# Shaping an antibody interface on acylphosphatase

The target is acylphosphatase: MGSRQLYNCDFEVFGKVQGVFFRKYTQKKAKELGIHGWIMNTPEGTVKGQMEGTQTELNEMKTWLTHKGSPKSQIDKAFFGDMRPMEMYSHKSFAINK

The starting antibody Fv, with each chain numbered sequentially: VH: QVQLQESGPGLVKPSETLSLTCTVSGFSVSSHNWHWVRQAPGKGLEWLGVIKRRGSTNYNTPFTSRLTISVDTSKNQFSLKLSSVTAADTAVYYCARRIFFTLDHWGQGTLVTVSS VL: EIVLTQSPDFQSVTPKEKVTITCRASQSIDDDLHWYQQKPDQSPKLLIKHADELESGIPSRFSGSGSGTDFTLTINSLEAEDAATYYCQQDHSDLLTFGQGTKLEIK

This is the structural model for those sequences.
Amino acid sequence: MGSRQLYNCDFEVFGKVQGVFFRKYTQKKAKELGIHGWIMNTPEGTVKGQMEGTQTELNEMKTWLTHKGSPKSQIDKAFFGDMRPMEMYSHKSFAINK
Amino acid sequence: QVQLQESGPGLVKPSETLSLTCTVSGFSVSSHNWHWVRQAPGKGLEWLGVIKRRGSTNYNTPFTSRLTISVDTSKNQFSLKLSSVTAADTAVYYCARRIFFTLDHWGQGTLVTVSS
Amino acid sequence: EIVLTQSPDFQSVTPKEKVTITCRASQSIDDDLHWYQQKPDQSPKLLIKHADELESGIPSRFSGSGSGTDFTLTINSLEAEDAATYYCQQDHSDLLTFGQGTKLEIK
Repeated sequence: MGSRQLYNCDFEVFGKVQGVFFRKYTQKKAKELGIHGWIMNTPEGTVKGQMEGTQTELNEMKTWLTHKGSPKSQIDKAFFGDMRPMEMYSHKSFAINK
Repeated sequence: QVQLQESGPGLVKPSETLSLTCTVSGFSVSSHNWHWVRQAPGKGLEWLGVIKRRGSTNYNTPFTSRLTISVDTSKNQFSLKLSSVTAADTAVYYCARRIFFTLDHWGQGTLVTVSS
Repeated sequence: EIVLTQSPDFQSVTPKEKVTITCRASQSIDDDLHWYQQKPDQSPKLLIKHADELESGIPSRFSGSGSGTDFTLTINSLEAEDAATYYCQQDHSDLLTFGQGTKLEIK
């Protein structure tokens, strides 16, 4: 087992992702994986946020945000920013921002 | 196919520590979150706690001082220890896997009786 | 702690009848409510997830509904093998809780 390196990564998800509990389920998935960060709805009908975790954790979240989402969501596309290394979490948990 | 099997002593004396092990097959114990749930005879289901894939735990409030859940990756097992038991801890103990926010796989359960 | 209260505690039912079991949460839990079936001397079995999503392999006579605080499990045409105890369970908080159970027996 290698050293535990943390990264942060921005994301934005397109599709039927507002009004379907998407932010809540993303928060639940993040807590399951141990991911910190935040998510919010945008005026354009998307959701966006930032996630902090190990490479493995963030890759699992990318897969979930691309292919699964909340039960009633329909994901058209997910975009991810660069994975940037960091030394420690900058957020205490994974929060839903308005 | 995921299979979960509880094991441990069926009889524990009052004031001693109840110790159970869940053996996991089909998946690595380090890949999921693992739960303990119990059911006293004739009673309902009671969630005890979880050990998460990174080793952190969360315990139901009445058990925070008495319960320890741990993982042994070399044996692909997770375990429960409940200290200072009384007759009220007599129950069938289940281990379970959580996936997609539900407990989708359960062991067969093992009865533990607390009696002198 | 989020308390789940089921109604009724017990119901004696006739095959082919429609059965309704309710679960009420002490606070809003969105759709974070799941239903389990437990037959005598067996482990619980997941039936319904996220209030209304039928688990794979579960007969279509089972359905779930509700959101917020009031939830319903429905068996539209009861079969003899449906005699069991049914539990609702929430995971809205990190402290999971179950309802007290509803036992269905065949008349």

Every structure and binding outcome here comes from prediction, and nothing has been measured.

## The light-chain loops and their heavy-chain partners

What happens when VL H50Y and VL D91Y put tyrosines into CDR-L2 and CDR-L3? The pair is predicted to weaken binding. VL His50 hydrogen-bonds to target Tyr25 and rests against target Pro71, while VL Asp91 forms a salt bridge with target Lys28. Tyrosine adds bulk at both sites and removes the charge at the second. The variant cannot be placed reliably, so either mutation could be responsible.

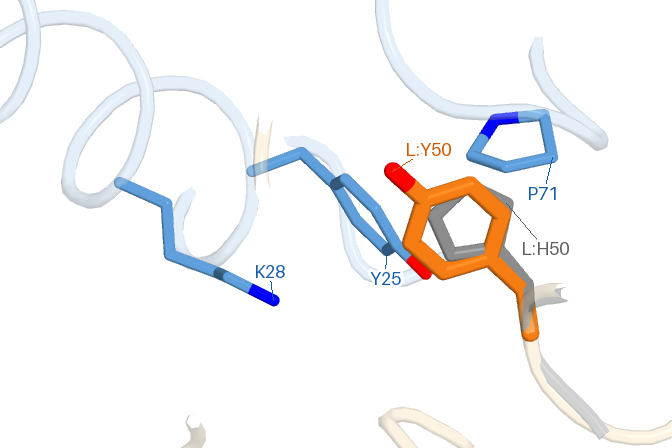
VL H50Y near target Tyr25, Lys28 and Pro71, with the old side chain in gray, the new one in orange and target residues in blue. Throughout, dashed lines are the polar contacts of just the one model drawn; the text counts only contacts that most of the models share.

How does the design fare with the amides of VH N33Q, VH R54N and VL D91N? The predicted effect is negative. VH Asn33 only grazes target Glu32, but VH Arg54 pairs with target Glu57 and hydrogen-bonds to the target's Tyr89 and Gly34 backbone. No dependable bound structure emerges, though neutral asparagines could keep neither that salt bridge nor the one from VL Asp91.

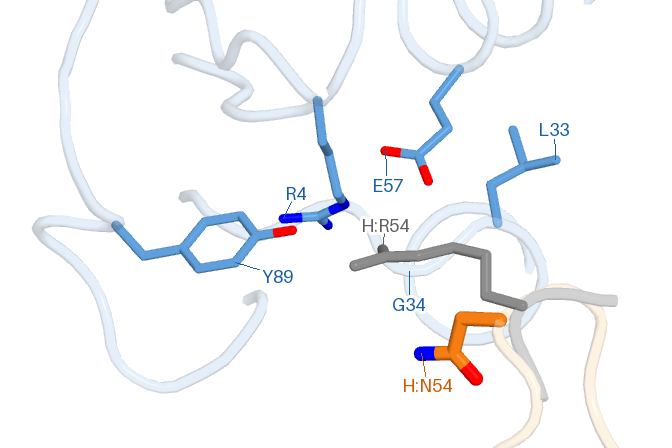
VH R54N beside target Arg4, Gly34, Glu57 and Tyr89.

What about VL D30E, D31W and H50V together? This round is computed to be unfavorable. VL Asp30 and Asp31 both lie against target Phe21 and pair with target Lys24, and VL Asp31 and His50 hydrogen-bond to target Tyr25. Disturbing this polar network is a plausible cost, but the new contacts are uncertain.

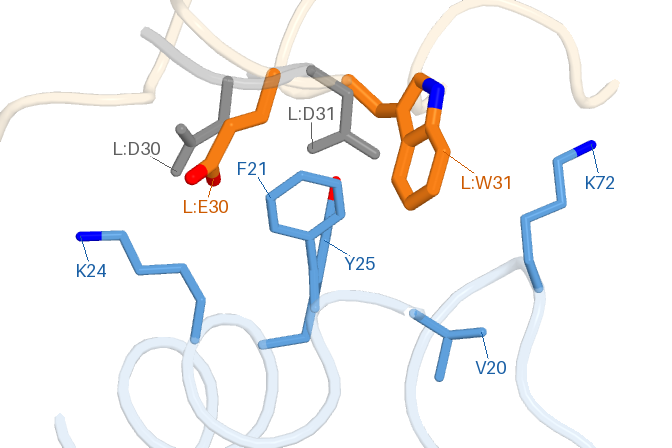
VL D31W and D30E with target Phe21, Lys24 and Tyr25.

Does side-chain length matter when VL D31E and D32E keep the charge? The longer acids are predicted to weaken binding. Both aspartates reach target Lys24, and VL Asp32 also reaches target Lys28. An extra methylene may push the carboxylates out of position, although the variant's placement is too doubtful to confirm this.

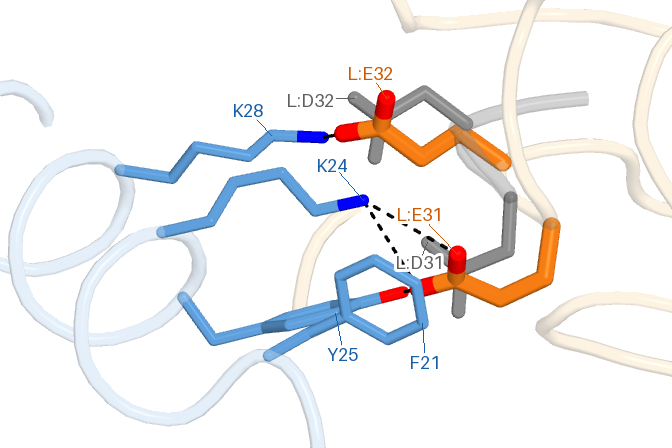
VL D31E and D32E with target Phe21, Lys24, Tyr25 and Lys28.

## CDR-H3 and the edges of the site

What does the added hydroxyl of VH F101Y do? Its predicted effect is negative. VH Phe101 nestles against the target's Tyr25, Lys28 and Lys29, and lysine stems offer a greasy surface for a plain ring. A polar tip may fit less comfortably there, though no clear binding mode is available to show it.

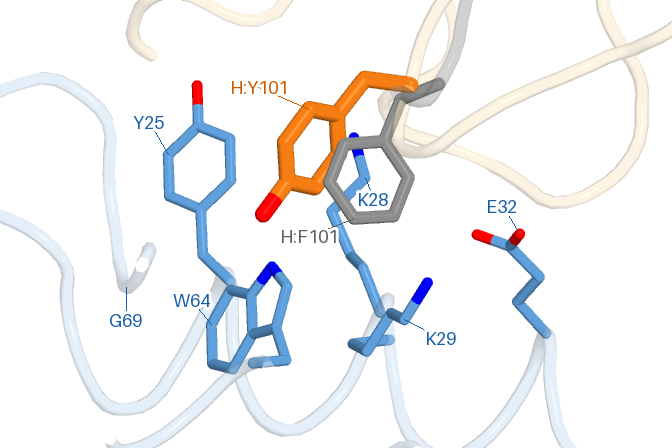
VH F101Y among target Tyr25, Lys28, Lys29 and Glu32.

And VL E53M, which trades an acid for a flexible hydrophobic group? It is computed to be unfavorable. VL Glu53 merely brushes target Pro71, and the variant has no trustworthy placement, so the contacts do not explain this result.

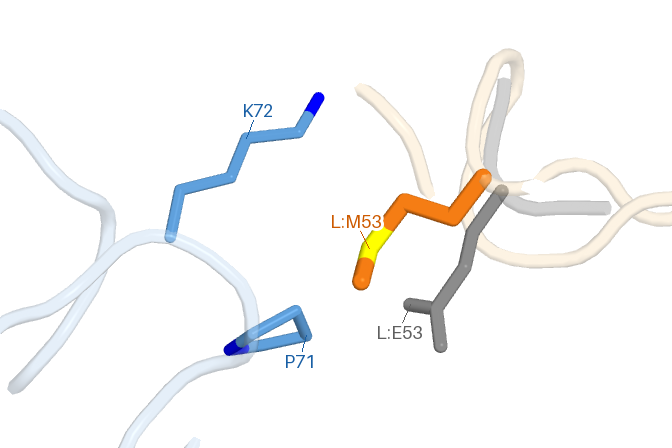
VL E53M near target Pro71 and Lys72.

What follows when VH R54I and VL D30A each remove a charge? The combination is predicted to strengthen binding and becomes the parent sequence. VH Ile54 gives up the arginine's salt bridge and hydrogen bonds, only skimming the target's Glu32, Leu33 and Gly34, but it also ends a close approach between positive charges at target Arg4. VL Ala30 loses its salt bridge yet still touches target Phe21 and Lys24. That patch may prefer a nonpolar partner, but neither mutation is tested alone.

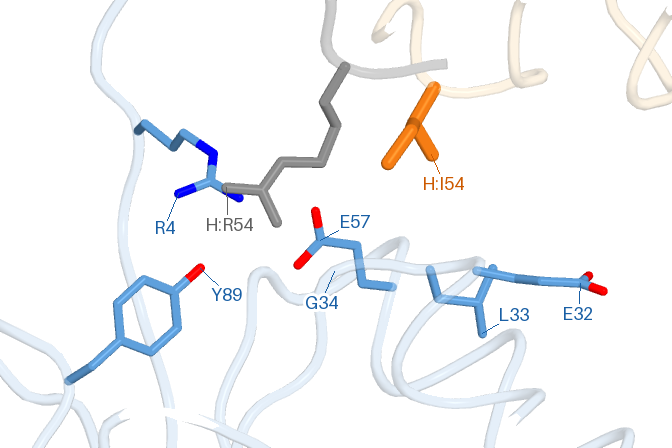
VH R54I with target Arg4, Glu32, Leu33, Gly34 and Glu57.

How do the conservative swaps VH R98K and F100L play out in CDR-H3? They are computed to be strongly unfavorable. In the parent sequence, VH Arg98 sits near the like charge of target Lys28, and VH Phe100 leans on target Lys68. The mutations preserve charge and hydrophobicity, so shape may matter, but the variant's contacts cannot be resolved.

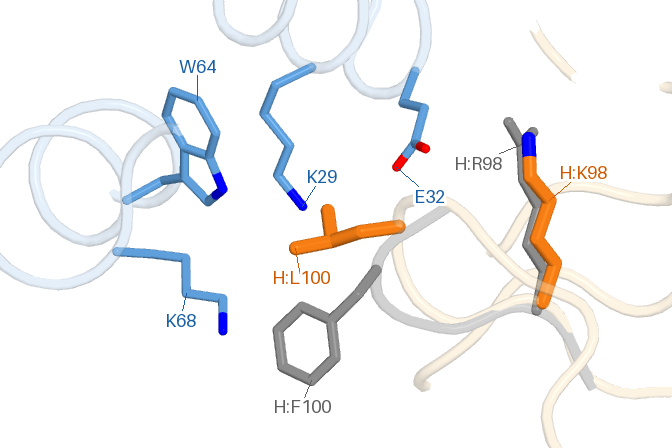
VH F100L and R98K with target Lys29, Glu32, Trp64 and Lys68.

## CDR-L1 and the target's aromatic patch

What if VL D31F and D32W bring rings to target Phe21 and Tyr25? The predicted effect is strongly negative. The salt bridges to target Lys24 and Lys28 from these positions become impossible, as does the side-chain hydrogen bond from VL Asp31 to target Tyr25. Without a credible bound structure, lost charge and excess bulk both remain suspects.

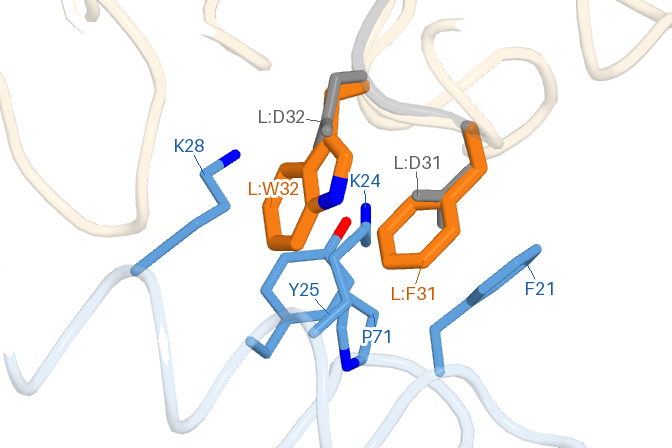
VL D32W and D31F with target Phe21, Lys24, Tyr25 and Lys28.

What comes of combining the reversion VH I54R with VL A30I and D31Y? This round is computed to be favorable, and all three mutations enter the parent sequence. VL Ile30 covers target Phe21 and Lys24, as alanine does. VL Tyr31 gives up the salt bridge to target Lys24 but spans the target's Phe21, Tyr25, Pro71 and Lys72, a broad surface suited to a ring. VH Arg54 regains its hydrogen bond to the target's Gly34 backbone and adds one to target His36.

Neighbors adjust too. VL Asp32 shifts from target Lys24 to Tyr25, the VL Asp91 backbone hydrogen-bonds to target Lys28, and VH Phe101 leaves target Tyr25. The tyrosine's wider reach is an appealing explanation, but the credit belongs to the set.

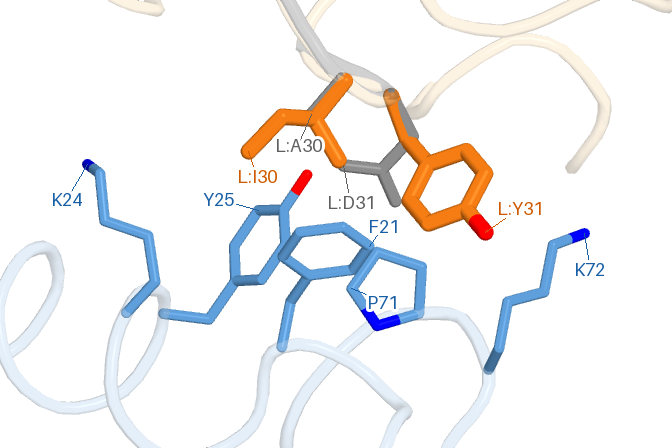
VL D31Y and A30I with target Phe21, Lys24, Tyr25, Pro71 and Lys72.

How does the interface take VL I30Y and Y31W, along with VL D94Q? They are predicted to weaken binding sharply. Larger rings replace side chains already fitted against target Phe21, and glutamine cancels the salt bridge between VL Asp94 and target Lys31. Crowding or lost attraction could be at work, but the modelled complex is too uncertain to tell.

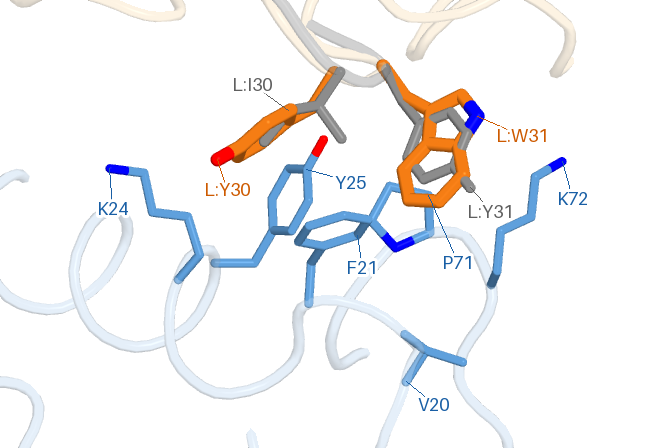
VL Y31W and I30Y with target Phe21, Lys24, Tyr25 and Pro71.

Does moving a branch point with VL I30L make a difference? The predicted effect is neutral, and the parent sequence keeps isoleucine. VL Leu30 stays on target Phe21 while exchanging contact with target Lys24 for Tyr25, suggesting that either medium-sized aliphatic group can serve here.

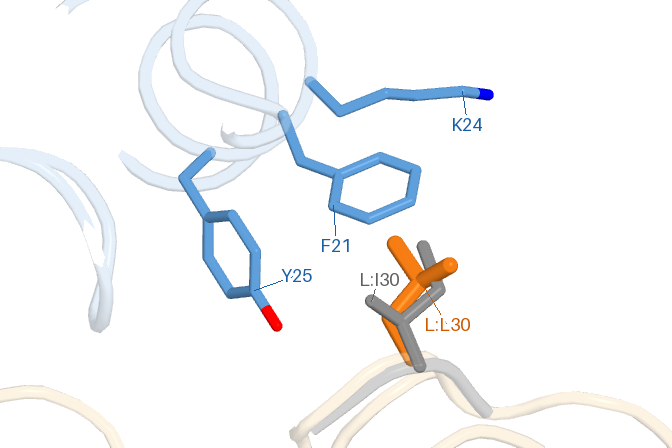
VL I30L beside target Phe21, Lys24 and Tyr25.

## The heavy-chain loops and the charged helices

What happens when VH F100D turns a ring into a short acid? It is predicted to strengthen binding greatly and joins the parent sequence. VH Phe100 lies against target Trp64 and Lys68, whereas VH Asp100 forms a salt bridge with that lysine. Elsewhere, VH Arg54 recovers its pairing with target Glu57, and VH Arg53 slips off target Leu33. This mutation stands alone, so it earns the credit, probably because matching the lysine's charge is worth more than covering its stem.

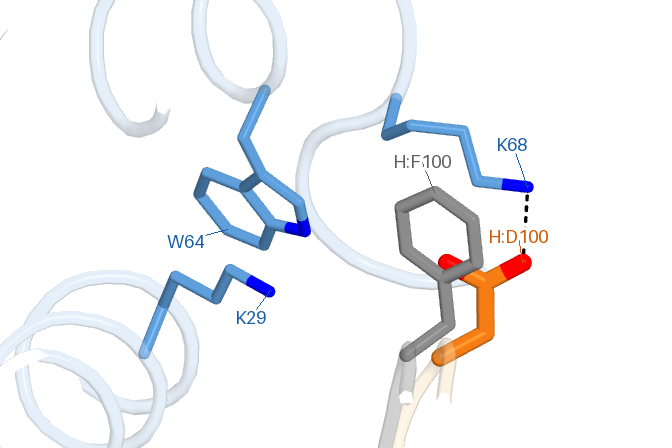
VH F100D with target Lys29, Trp64 and Lys68.

What is the effect of neutralizing three charges through VH R53Y, VH R54S and VL D52L? The round is computed to be unfavorable. Their salt bridges to the target's Glu60, Glu57 and Lys72, respectively, all disappear. VH Tyr53 hydrogen-bonds to the target's Leu33 backbone and VL Leu52 rests on target Lys72, while VH Ser54 finds no lasting partner. The replacements apparently offer less than the charge pairs do.

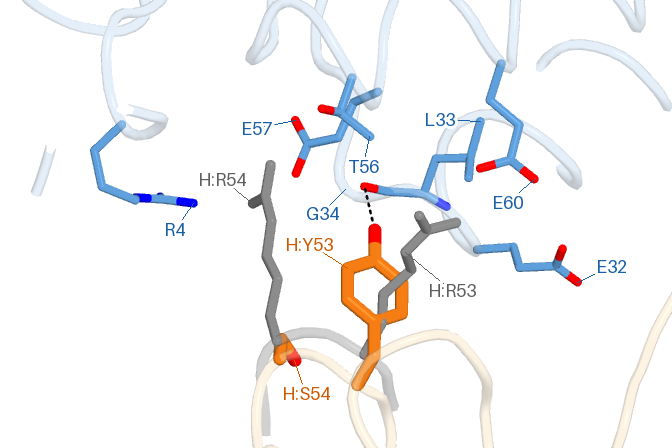
VH R54S and R53Y with target Leu33, Gly34, Glu57 and Glu60.

How do VH D100N and F101Y work as a pair? Their predicted effect is strongly negative. VH Asn100 trades the salt bridge to target Lys68 for hydrogen bonds with target Lys29 and Glu32. VH Tyr101 stays against target Lys28 and Lys29 and hydrogen-bonds to the helix backbone, while VH Arg98 loses a salt bridge to target Glu32. The new hydrogen bonds seem a poor exchange for the ionic contacts.

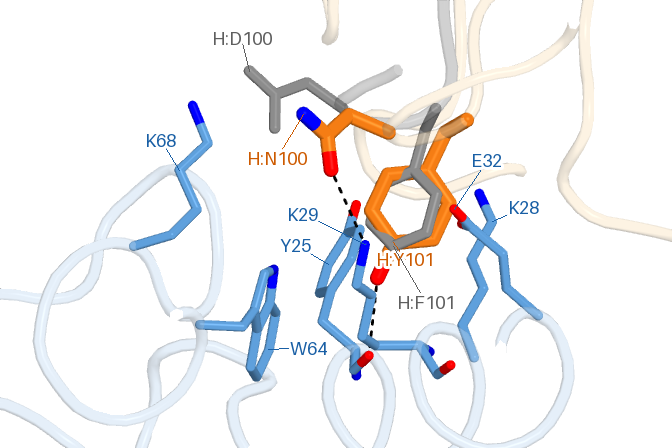
VH F101Y and D100N with target Tyr25, Lys29, Glu32 and Lys68.

What about VH F101Q by itself? Glutamine is predicted to weaken binding substantially. VH Phe101 lies across the target's Lys28, Lys29 and Glu32, while VH Gln101 touches target Tyr25 and Lys28. The salt bridges from VH Arg98 and Asp100 both vanish, and VL Tyr31 loses its packing against target Tyr25. The phenyl ring may therefore help hold its neighbors in position.

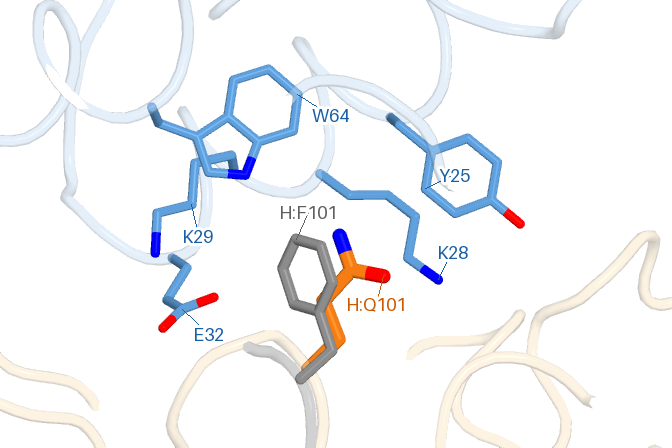
VH F101Q among target Tyr25, Lys28, Lys29 and Glu32.

Where do the aliphatic mutations VH F101L, VL D32I and VL H92L lead? Together they are computed to be highly unfavorable. VH Leu101 contacts the target's Tyr25, Lys28 and Glu32 but leaves Lys29. VL Ile32 still touches target Tyr25, without the aspartate's hydrogen bond to it or salt bridge to target Lys28. VL Leu92 gains a backbone hydrogen bond to that lysine, where histidine only grazes target Lys24, and VL Tyr31 comes away from target Pro71. The missing ring and missing acid may both contribute.

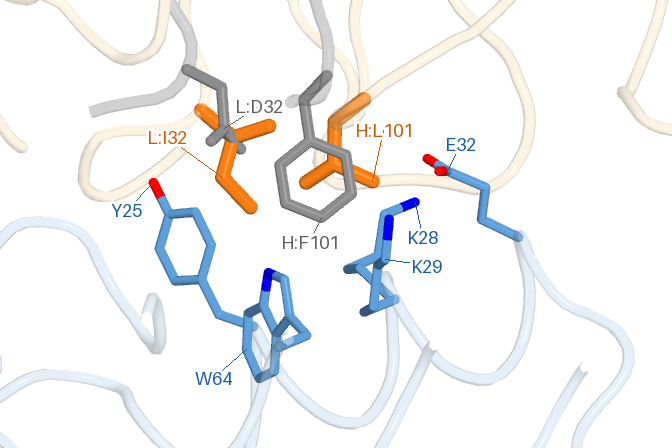
VH F101L and VL D32I with target Tyr25, Lys28, Lys29 and Glu32.

What do the threonines of VH F101T and VL D52T bring? The predicted effect is negative. VH Thr101 makes no consistent target contact, probably because it is too short to replace the ring. VL Thr52 holds target Lys72 by a hydrogen bond instead of a salt bridge, and VH Asp100 switches from target Lys68 to Lys29.

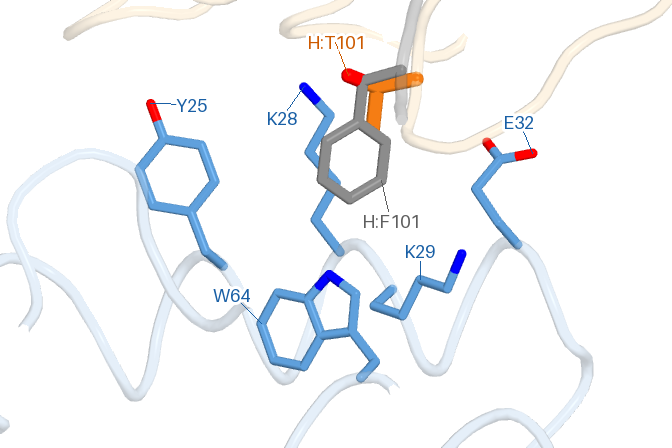
VH F101T near target Tyr25, Lys28, Lys29 and Glu32.

## The whole interface

The best design carries VH F100D, VL D30I and VL D31Y relative to the start, and is predicted to bind far more strongly: VH: QVQLQESGPGLVKPSETLSLTCTVSGFSVSSHNWHWVRQAPGKGLEWLGVIKRRGSTNYNTPFTSRLTISVDTSKNQFSLKLSSVTAADTAVYYCARRIDFTLDHWGQGTLVTVSS VL: EIVLTQSPDFQSVTPKEKVTITCRASQSIIYDLHWYQQKPDQSPKLLIKHADELESGIPSRFSGSGSGTDFTLTINSLEAEDAATYYCQQDHSDLLTFGQGTKLEIK

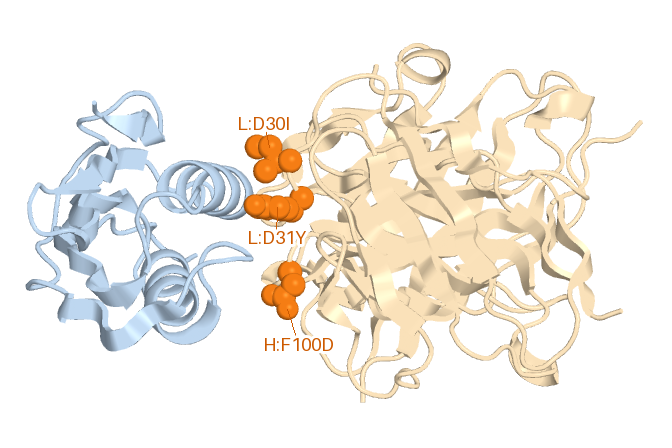
The final complex, with the target in pale blue, the binder in pale orange and side chains that differ from the start as orange spheres.

On this lysine-rich surface, the predictions favor well-placed short acids. The clearest case is VH Asp100 facing target Lys68. VL Asp32 and Asp91 meet target Lys28, VL Asp52 meets target Lys72, and VL Asp94 meets target Lys31. In the other direction, VH Arg53, Arg54 and Arg98 pair with the target's Glu60, Glu57 and Glu32. Support for these other charges comes only from combined mutations, and one favorable round does without VH Arg54.

Among the charges, the predictions favor phenylalanine at VH 101 against target Lys28 and Lys29, isoleucine or leucine at VL 30 against target Phe21, and tyrosine at VL 31 reaching from the target's aromatic patch to its Pro71. They argue against replacing VH Phe101, even with tyrosine, and against combinations that put tryptophan into CDR-L1 or exchange the remaining salt bridges for neutral contacts.